# Mutating a nanobody against a Bacillaceae thioredoxin

The nanobody covered a patch of loops and short helical stretches on a Bacillaceae thioredoxin, beside the protein's two-cysteine motif. This surface mixed hydrophobic side chains with small polar ones and exposed backbone. All structures and binding changes described here were computed by a predictive model rather than measured.

Target sequence: MIEINSDNARFLFQKKDYHIVFVNSPFCGTCKVARRMLDYIEDTLEKEKFYELNATLAPDLMQEYKIQSVPCLIVFKDGEPVERMYTFHSVPYVLKEMGPYLI

Starting nanobody sequence: QVQLVESGGGLVQPGGSLRLSCVASGFTFSSYPEFRVGWFRQAPGKEREGLSLINANGGGTTSYSDSVKGRFTISRDNAKNTVYLQMNSLKPEDTAVYYCVAMIERGDGLYFYWGQGTQVTVSS

Here is the predicted structure of the unmutated complex.
């Protein structure tokens, strides 16, 4: 995954193509399981597909985009969130929900 | 509904002290043992900075960022549903908006609740 922060995240979100952001925290136990699923997907695709944002260090972004909990997977295009998910049941589930944005 | 309200900000001279308060409503600190309360700040033109966290049950590790270690102290009073940040030896670089945050771990994730912030200005 490619790490981003509050300074560069807003610039990334304005780009024309889809950007998939994994929002996590070091204080989040369930985020480790979610991260392993996303790591498996990147390994399978042989490509870095996800950006990573530490929610604990980005309260303005959390508030602006109404992200109340982590883990969260959120898709941006043209400065707007176009998809989000909070539930990481399995790798097949994540692929089903995020498939359109992974190609 | 969960609300956090900060107070105690203001103007102070370098080397001075302030005590910030964060009063919580809509939940009780003692009812949520996974609950953590902390302080963040954001100076003009800078990234947000996590300062300190404390567990709601009074146990566990209190952590501090390196920028404030030895100068700032987090504490709480469960009877008042309040967390405090004692700020000593204040410097001009401590000028920022100070935010209270509550983090509640539930079975499906970590939830965040933010205060509106209180301005601290350290100037001669």
């Amino acid at each position: 995954m490619i790490e981003i922060n509050s300074d560069n995240a807003r610039f990334l979100f304005q780009k024309k193509d889809y950007h998939i952001v994994f929002v996590n925290s070091p204080f989040c136990g369930t985020c480790k399981v979610a991260r392993r699923m996303l790591d498996y997907i990147e390994d399978t695709l042989e490509k870095e597909k996800f950006y990573e944002l530490n929610a604990t260090l980005a309260p303005d972004l959390m508030q602006e985009y109404k992200i109340q909990s982590v883990p969260c997977l959120i898709v941006f295009k043209d400065g707007e969130p176009v998809e989000r998910m909070y539930t990481f049941h399995s790798v097949p589930y994540v692929l089903k929900e995020m498939g359109p944005y992974l190609i | 509904q969960v609300q956090l309200v900060e107070s105690g900000g203001g103007l102070v001279q370098p080397g001075g002290s302030l005590r910030l308060s964060c009063v919580a409503s809509g939940f009780t600190f003692s009812s949520y043992p996974e609950f953590r309360v902390g302080w963040f700040r954001q100076a003009p033109g800078k990234e947000r900075e996590g300062l300190s966290l404390i567990n709601a049950n009074g146990g566990g590790t209190t952590s501090y960022s390196d920028s404030v270690k030895g100068r700032f102290t987090i504490s709480r009073d469960n009877a008042k549903n309040t967390v405090y940040l004692q700020m000593n030896s204040l410097k001009p670089e401590d000028t920022a908006v100070y935010y209270c945050v509550a983090m509640i771990e539930r079975g499906d994730g970590l939830y965040f609740y933010w205060g509106q912030g209180t301005q601290v200005t350290v100037s001669s």

Residues are numbered sequentially along each chain, not by an antibody scheme, and every mutation was in the binder. At the start, its third complementarity-determining region (CDR3) lay against target Phe27, Cys28, Ser69 and Val70, while its framework covered target Thr56, Leu57 and Pro59.

Trial 1. Tyr111Asn replaced a CDR3 ring that rested on target Ser69. The variant was predicted to bind far more weakly than the starting design. It could not be placed reliably on the target, suggesting that a small amide was a poor substitute for the broad ring.

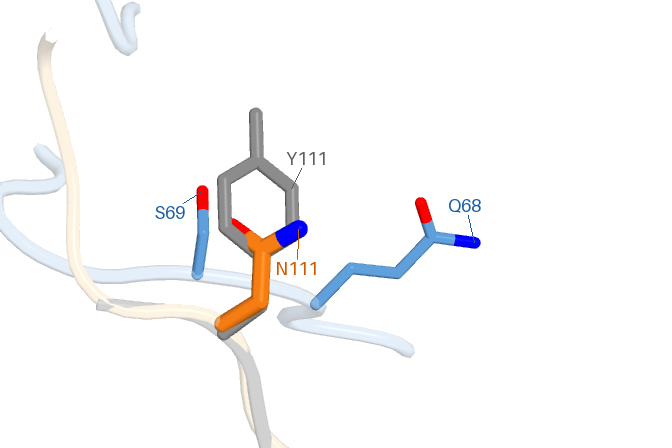
Tyr111Asn beside target Gln68 and Ser69, with the old side chain gray, the new one orange and target residues blue. The close-ups each come from a single predicted structure, whose polar contacts are dashed; a bond that most other predictions lack is treated as absent in the text.

Trial 2. Arg36Phe changed a CDR1 residue that only grazed target Phe27. Binding was expected to fall sharply relative to the starting design. No dependable binding position emerged, and arginine's slight contact did not explain so large a loss.

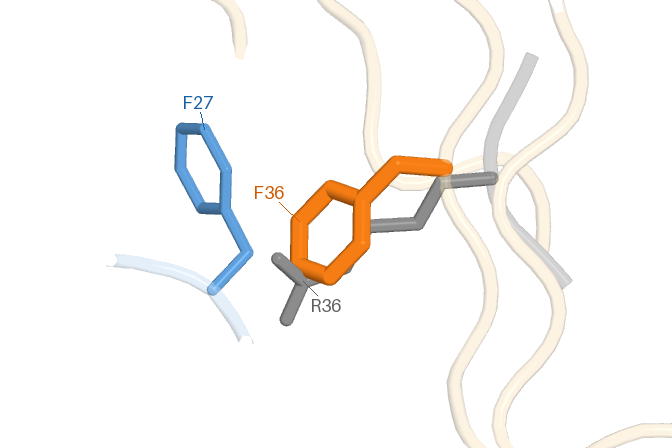
Arg36Phe beside target Phe27.

Trial 3. Gly109Ala added a methyl group where CDR3 brushed target Thr30, Val70 and Pro71. The resulting binder was modelled as about as tight as the starting design, which was kept. Alanine lightly touched target Thr30, Ser69 and Val70, and the backbone of binder Asp108 gained a hydrogen bond to Thr30. There was apparently room for a methyl, but little reward.

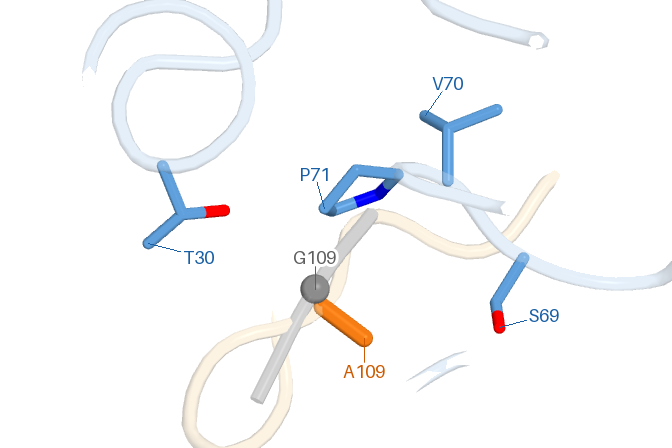
Gly109Ala among target Thr30, Ser69, Val70 and Pro71.

Trial 4. Arg36Lys and Phe112Val altered the arginine near target Phe27 and a CDR3 ring lying against target Ala55, Thr56 and Val70. The prediction placed the pair below the starting design. The new contacts were uncertain. Lysine preserved the charge and valine the hydrophobic character, so side-chain shape or reach may have mattered at either site.

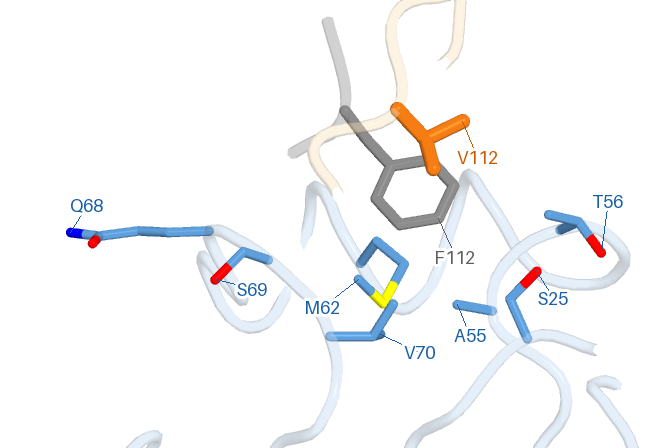
Phe112Val near target Ala55, Thr56 and Val70.

Trial 5. Arg36Tyr, Leu110Val and Tyr111Asp came together. The arginine had skimmed target Phe27 and the tyrosine had covered Ser69, while the leucine touched Phe27, Cys28 and Val70 and shared a backbone hydrogen bond with Val70. According to the model, the combination likely weakened binding greatly. No reliable complex emerged, and any of the three could have been responsible.

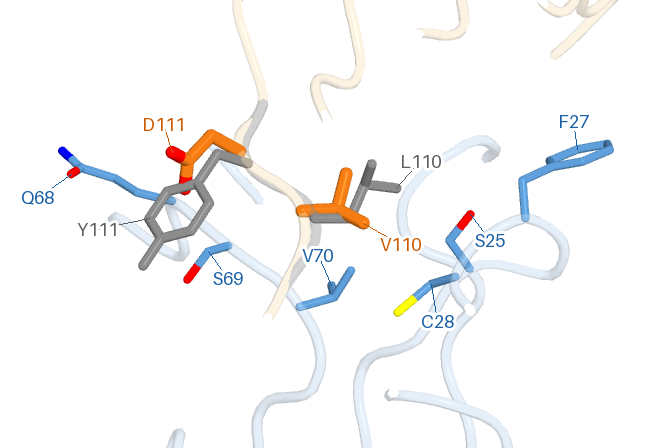
Leu110Val and Tyr111Asp near target Phe27, Cys28, Ser69 and Val70.

Trial 6. Glu105Ile, Gly109Phe and Phe112Val all fell in CDR3. The glutamate had hydrogen-bonded to the backbone of target Gly29, and the glycine and phenylalanine both bordered target Val70. Predicted binding was much weaker than for the starting design. The binder's placement was unresolved, and the lost polar group, the bulk at 109 and the smaller residue at 112 were all plausible causes.

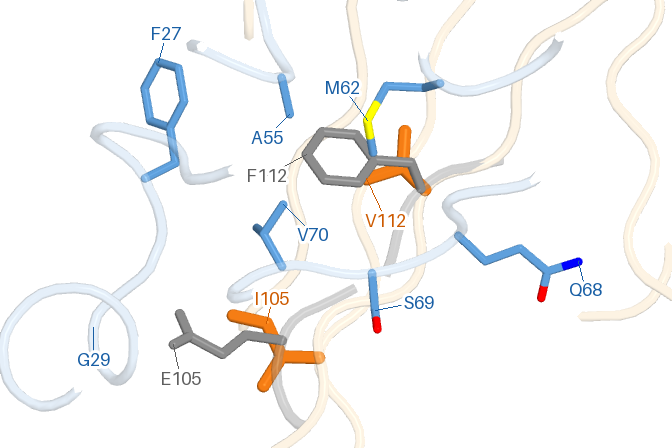
Phe112Val and Glu105Ile laid onto the earlier design's pose, near target Phe27, Gly29, Ala55 and Val70.

Trial 7. Phe112Ile exchanged the ring against target Ala55, Thr56 and Val70 for a branched aliphatic chain. Binding was expected to increase, and this became the best design so far. Isoleucine only brushed target Ser25, Ala55 and Thr56, but binder Arg36 and Glu105 gained hydrogen bonds to the backbones of target Phe27 and Thr30, respectively. In the framework, Phe40 shifted from target Thr56 to Phe27, Arg48 left target Pro59, and Glu47 moved away from the similarly charged target Asp7. The smaller residue may have let the whole interface settle more comfortably.

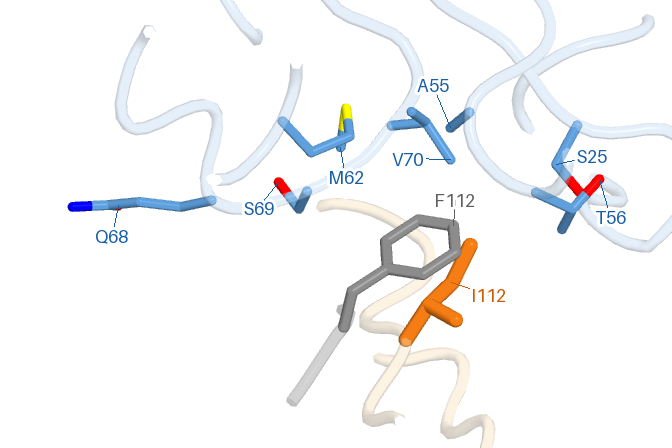
Phe112Ile near target Ser25, Ala55, Thr56 and Val70.

Trial 8. Arg106Leu, Gly107Pro and Leu110Gln were added to the Ile112 design. Of the old residues, only the leucine made steady contact, with target Phe27, Cys28 and Val70. The result was a tighter binder in the model, and all three were carried forward. Gln110 kept the contacts with Cys28 and Val70, including the backbone bond, and added hydrogen bonds to target Ser25 and the Phe27 backbone. Framework contacts with target Thr56 and Pro59 returned, while binder Glu105 lost its hydrogen bonds. Glutamine may have satisfied polar groups that leucine could not, and proline may have stiffened the loop, but neither effect was isolated.

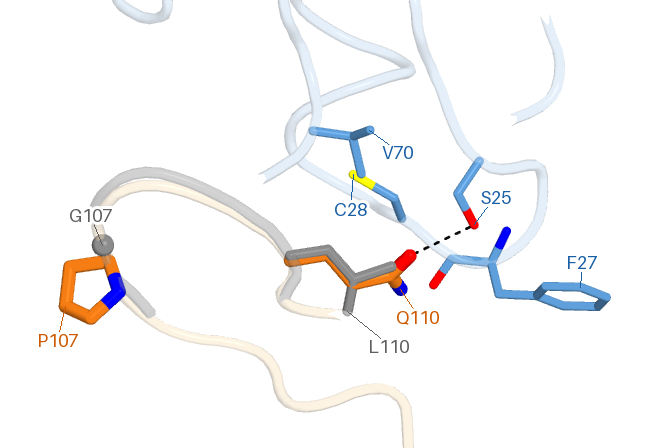
Leu110Gln and Gly107Pro with target Ser25, Phe27, Cys28 and Val70.

Trial 9. Met103Phe and Ile112Trp enlarged two CDR3 residues, the first lying on target Phe27 and Thr56, the second skimming Ser25, Ala55, Thr56 and Val70. The calculation put the pair far below the best design so far. Phe103 kept the same partners, and Trp112 pressed against target Ala55, Met62, Gln68, Ser69 and Val70. Binder Glu47 and Glu105 gained hydrogen bonds, while Arg36 lost its bond to target Phe27. The added contact may have come at the price of crowding.

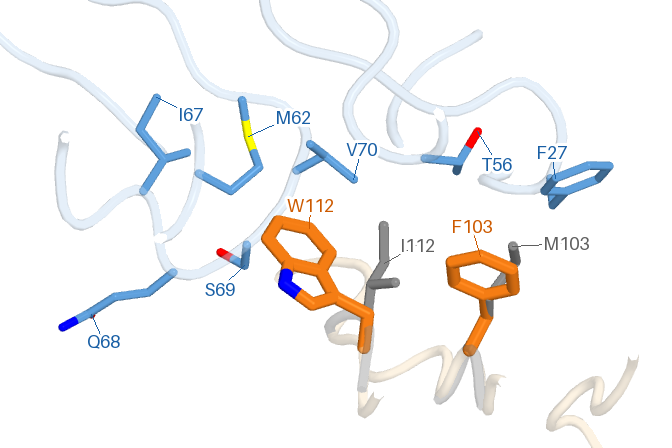
Ile112Trp and Met103Phe among target Phe27, Thr56, Met62, Gln68 and Val70.

Trial 10. Arg36Phe and Gln110Thr replaced two side chains that hydrogen-bonded to the backbone of target Phe27. The model indicated that binding likely dropped far below that of the best design so far. It gave no trustworthy arrangement. Threonine may have been too short to stand in for glutamine, although Arg36Phe had already been costly alone.

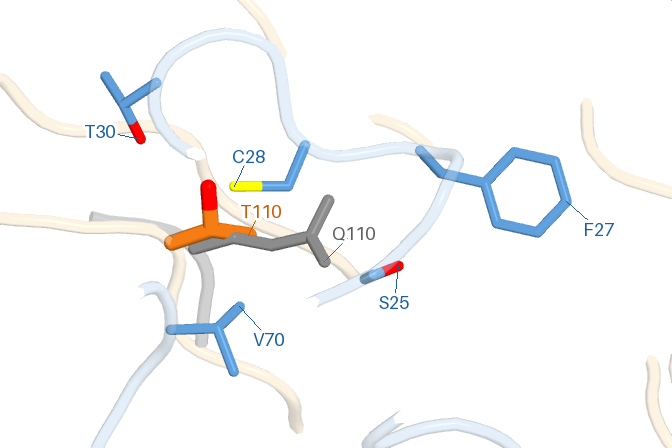
Gln110Thr near target Ser25, Phe27, Cys28 and Val70.

Trial 11. Phe35Leu changed a CDR1 residue with no lasting target contact, and Glu105Gln neutralized one that now just grazed target Phe27 and Cys28. The variant was predicted to bind more strongly and became the best design so far, keeping both mutations. Gln105 hydrogen-bonded to target Thr30, while Leu35 stayed out of contact. An amide can donate as well as accept hydrogen bonds, which may have suited the threonine, though Leu35 could have helped indirectly.

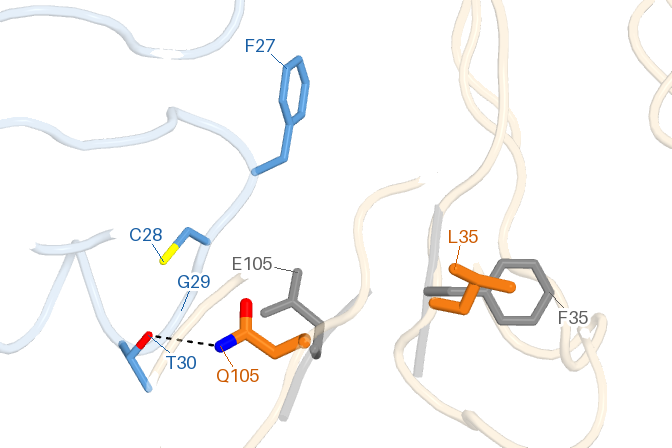
Glu105Gln and Phe35Leu with target Phe27, Cys28, Gly29 and Thr30.

Trial 12. Asn57Arg put a positive charge at a CDR2 position that had no steady partner on the target. Binding was expected to stay about level with the best design so far, and the mutation was not kept. Arginine found no partner either, which probably explained the small effect.

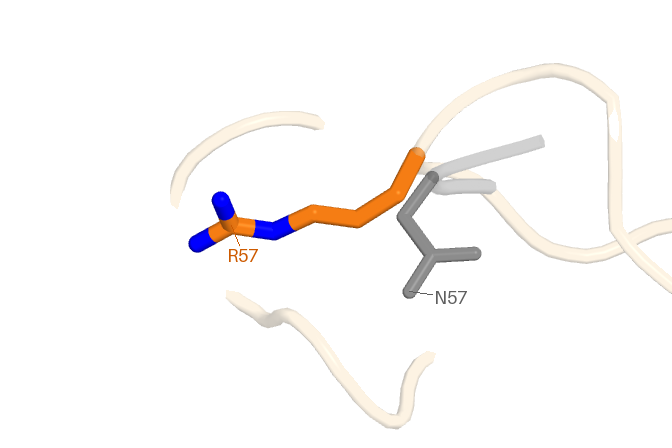
Asn57Arg, with no target residue close enough to be drawn.

Trial 13. Leu106Ile and Ile112Thr changed two light contacts, the first with target Thr30 and the second with Ser25, Ala55, Thr56 and Val70. The resulting binder was modelled as far looser than the best design so far. Its position could not be established. A hydroxyl at 112 may have suited the partly hydrophobic surroundings poorly, or branching near the backbone at 106 may have disturbed the loop.

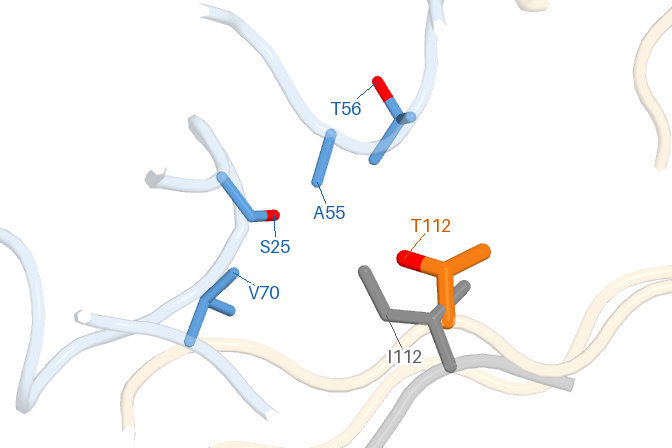
Ile112Thr laid onto the earlier design's pose, near target Ser25, Ala55, Thr56 and Val70.

Trial 14. Gly109Leu placed a sizeable side chain where glycine had skirted target Thr30, Val70 and Pro71. The prediction ranked it far below the best design so far. Leucine leaned on target Ser69 instead. Since alanine had been tolerated earlier, the likely problem was too much bulk for a close approach.

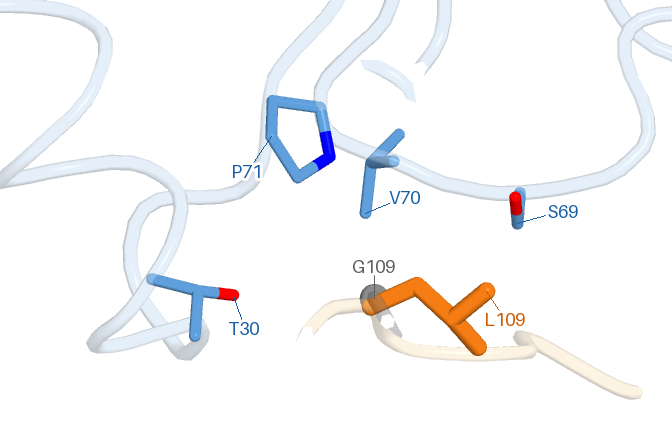
Gly109Leu among target Thr30, Ser69, Val70 and Pro71.

Trial 15. Tyr111Ala removed the ring that now lay across target Gln68 and Ser69. By the model's account, this likely left binding much weaker than in the best design so far. Alanine hardly reached either residue, and binder Gln105 lost its hydrogen bond to target Thr30. Together with the asparagine result, this suggested that the ring helped seat the whole loop.

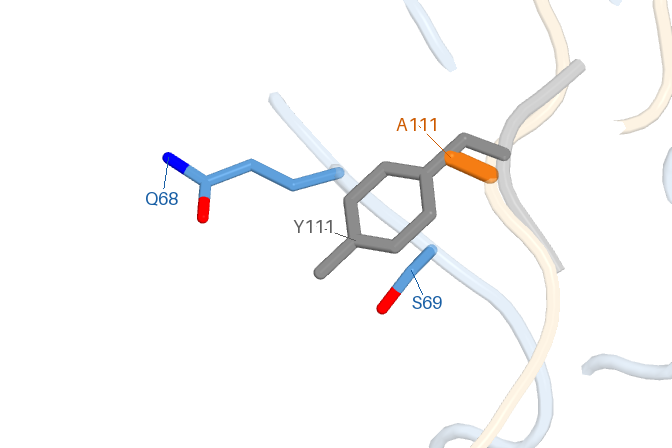
Tyr111Ala beside target Gln68 and Ser69.

Trial 16. Gln110Val removed the amide that bonded to target Ser25 and the Phe27 backbone. The variant was predicted to bind far more weakly than the best design so far. No convincing complex was found. Leucine had been workable here without an amide, so valine's short, early-branching shape, shared with threonine, probably added to the loss.

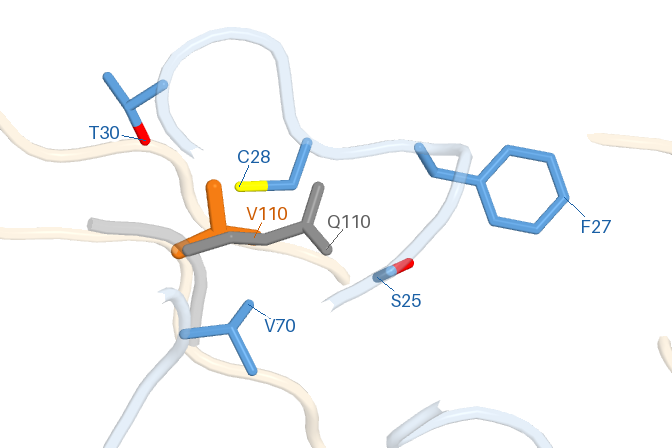
Gln110Val near target Ser25, Phe27, Cys28 and Val70.

Trial 17. Arg36Tyr and Tyr111Trp changed the arginine, by now only brushing target Phe27, and the ring on target Gln68 and Ser69. Binding was expected to decrease greatly from the best design so far. The binder adopted a different pose, with Tyr36 against target Lys96, Gly99 and Pro100, and Trp111 against target Tyr40, Val91 and Pro92. These contacts probably signalled loss of the original fit more than discovery of a useful site.

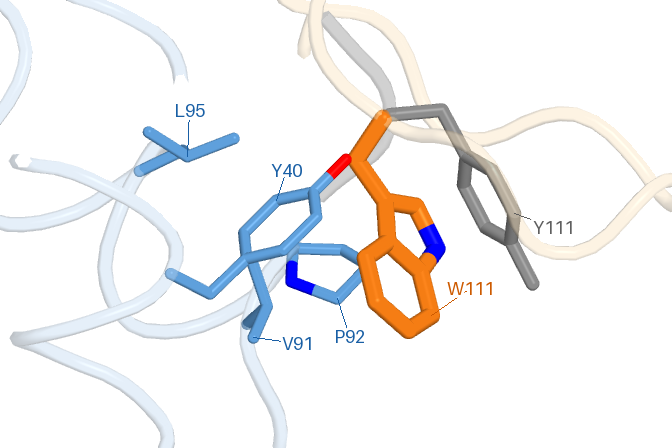
Tyr111Trp near target Tyr40, Val91, Pro92 and Leu95, with the old binder laid onto the new pose.

Trial 18. Asp108Leu, Gly109Arg and Tyr111Trp replaced an aspartate without steady contacts, the glycine near target Thr30, Val70 and Pro71, and the tyrosine on Gln68 and Ser69. The computed result was a looser binder than the best design so far. Leu108 took over glycine's light contacts, Arg109 hydrogen-bonded to target Ser69 and lay against Tyr86, and Trp111 kept tyrosine's partners. Bulk at 109 may again have displaced the loop, though its share was unclear.

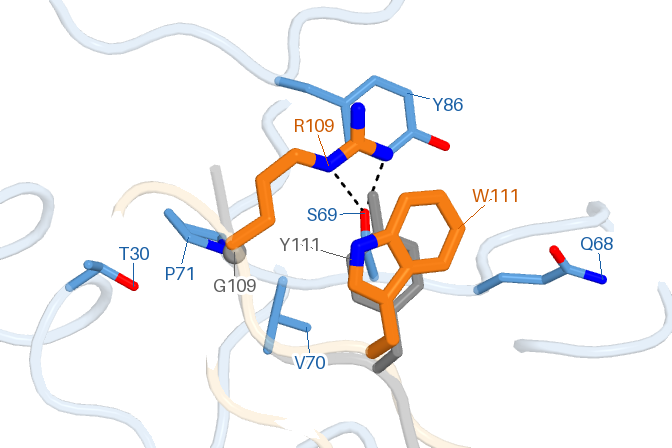
Gly109Arg and Tyr111Trp near target Gln68, Ser69, Val70 and Tyr86.

Trial 19. Arg36Val shortened the CDR1 side chain at the edge of target Phe27. The model placed it below the best design so far. Valine made no lasting target contact, so arginine's reach or polar tip may have mattered more than its light touch implied.

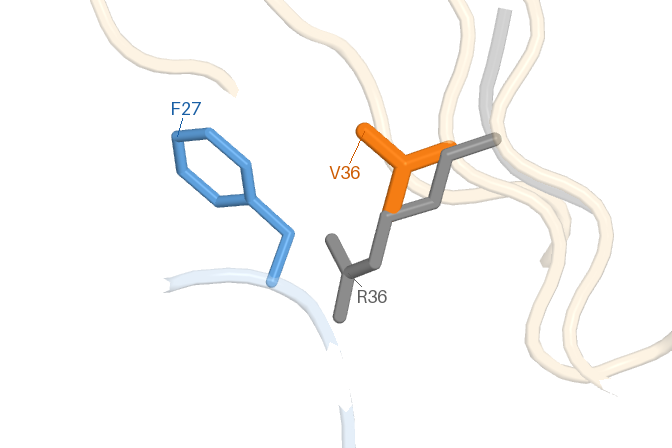
Arg36Val beside target Phe27.

The best design overall came from trial 11 and carried Phe35Leu, Glu105Gln, Arg106Leu, Gly107Pro, Leu110Gln and Phe112Ile. It was predicted to bind far better than the starting design, with a confidently modelled interface.

Final nanobody sequence: QVQLVESGGGLVQPGGSLRLSCVASGFTFSSYPELRVGWFRQAPGKEREGLSLINANGGGTTSYSDSVKGRFTISRDNAKNTVYLQMNSLKPEDTAVYYCVAMIQLPDGQYIYWGQGTQVTVSS

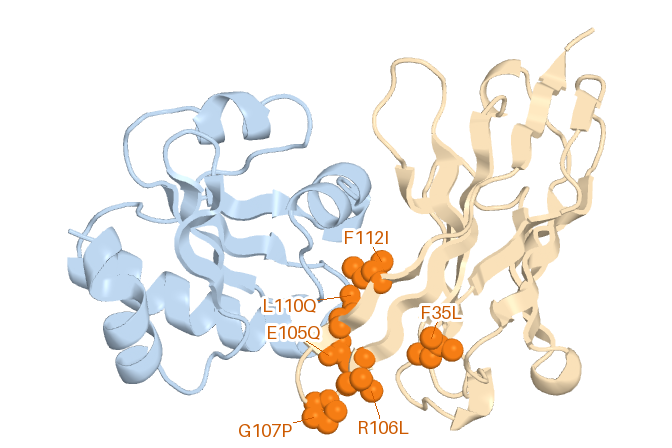
The final complex, with the target pale blue, the binder pale orange and the side chains that differ from the start as orange spheres.

Against this target, the predictions favored a CDR3 that combined neutral hydrogen-bonding groups with well-sized hydrophobic ones. A long amide at binder position 110 reached target Ser25 and the Phe27 backbone while its own backbone paired with Val70. Binder Gln105 met target Thr30, and the ring of Tyr111 covered target Gln68 and Ser69. Around them, binder Phe40, Arg48, Leu53, Met103 and Trp114 covered target Phe27, Thr56 and Pro59.

The predictions also favored particular residues at lightly touching positions: isoleucine at 112, glycine or alanine at 109, and arginine at 36. They disfavored bulk at 109, short branched residues at 110, small residues at 111, and aromatic residues or valine at 36. Valine, threonine and tryptophan at 112 also accompanied predicted losses, but were only tried alongside other mutations.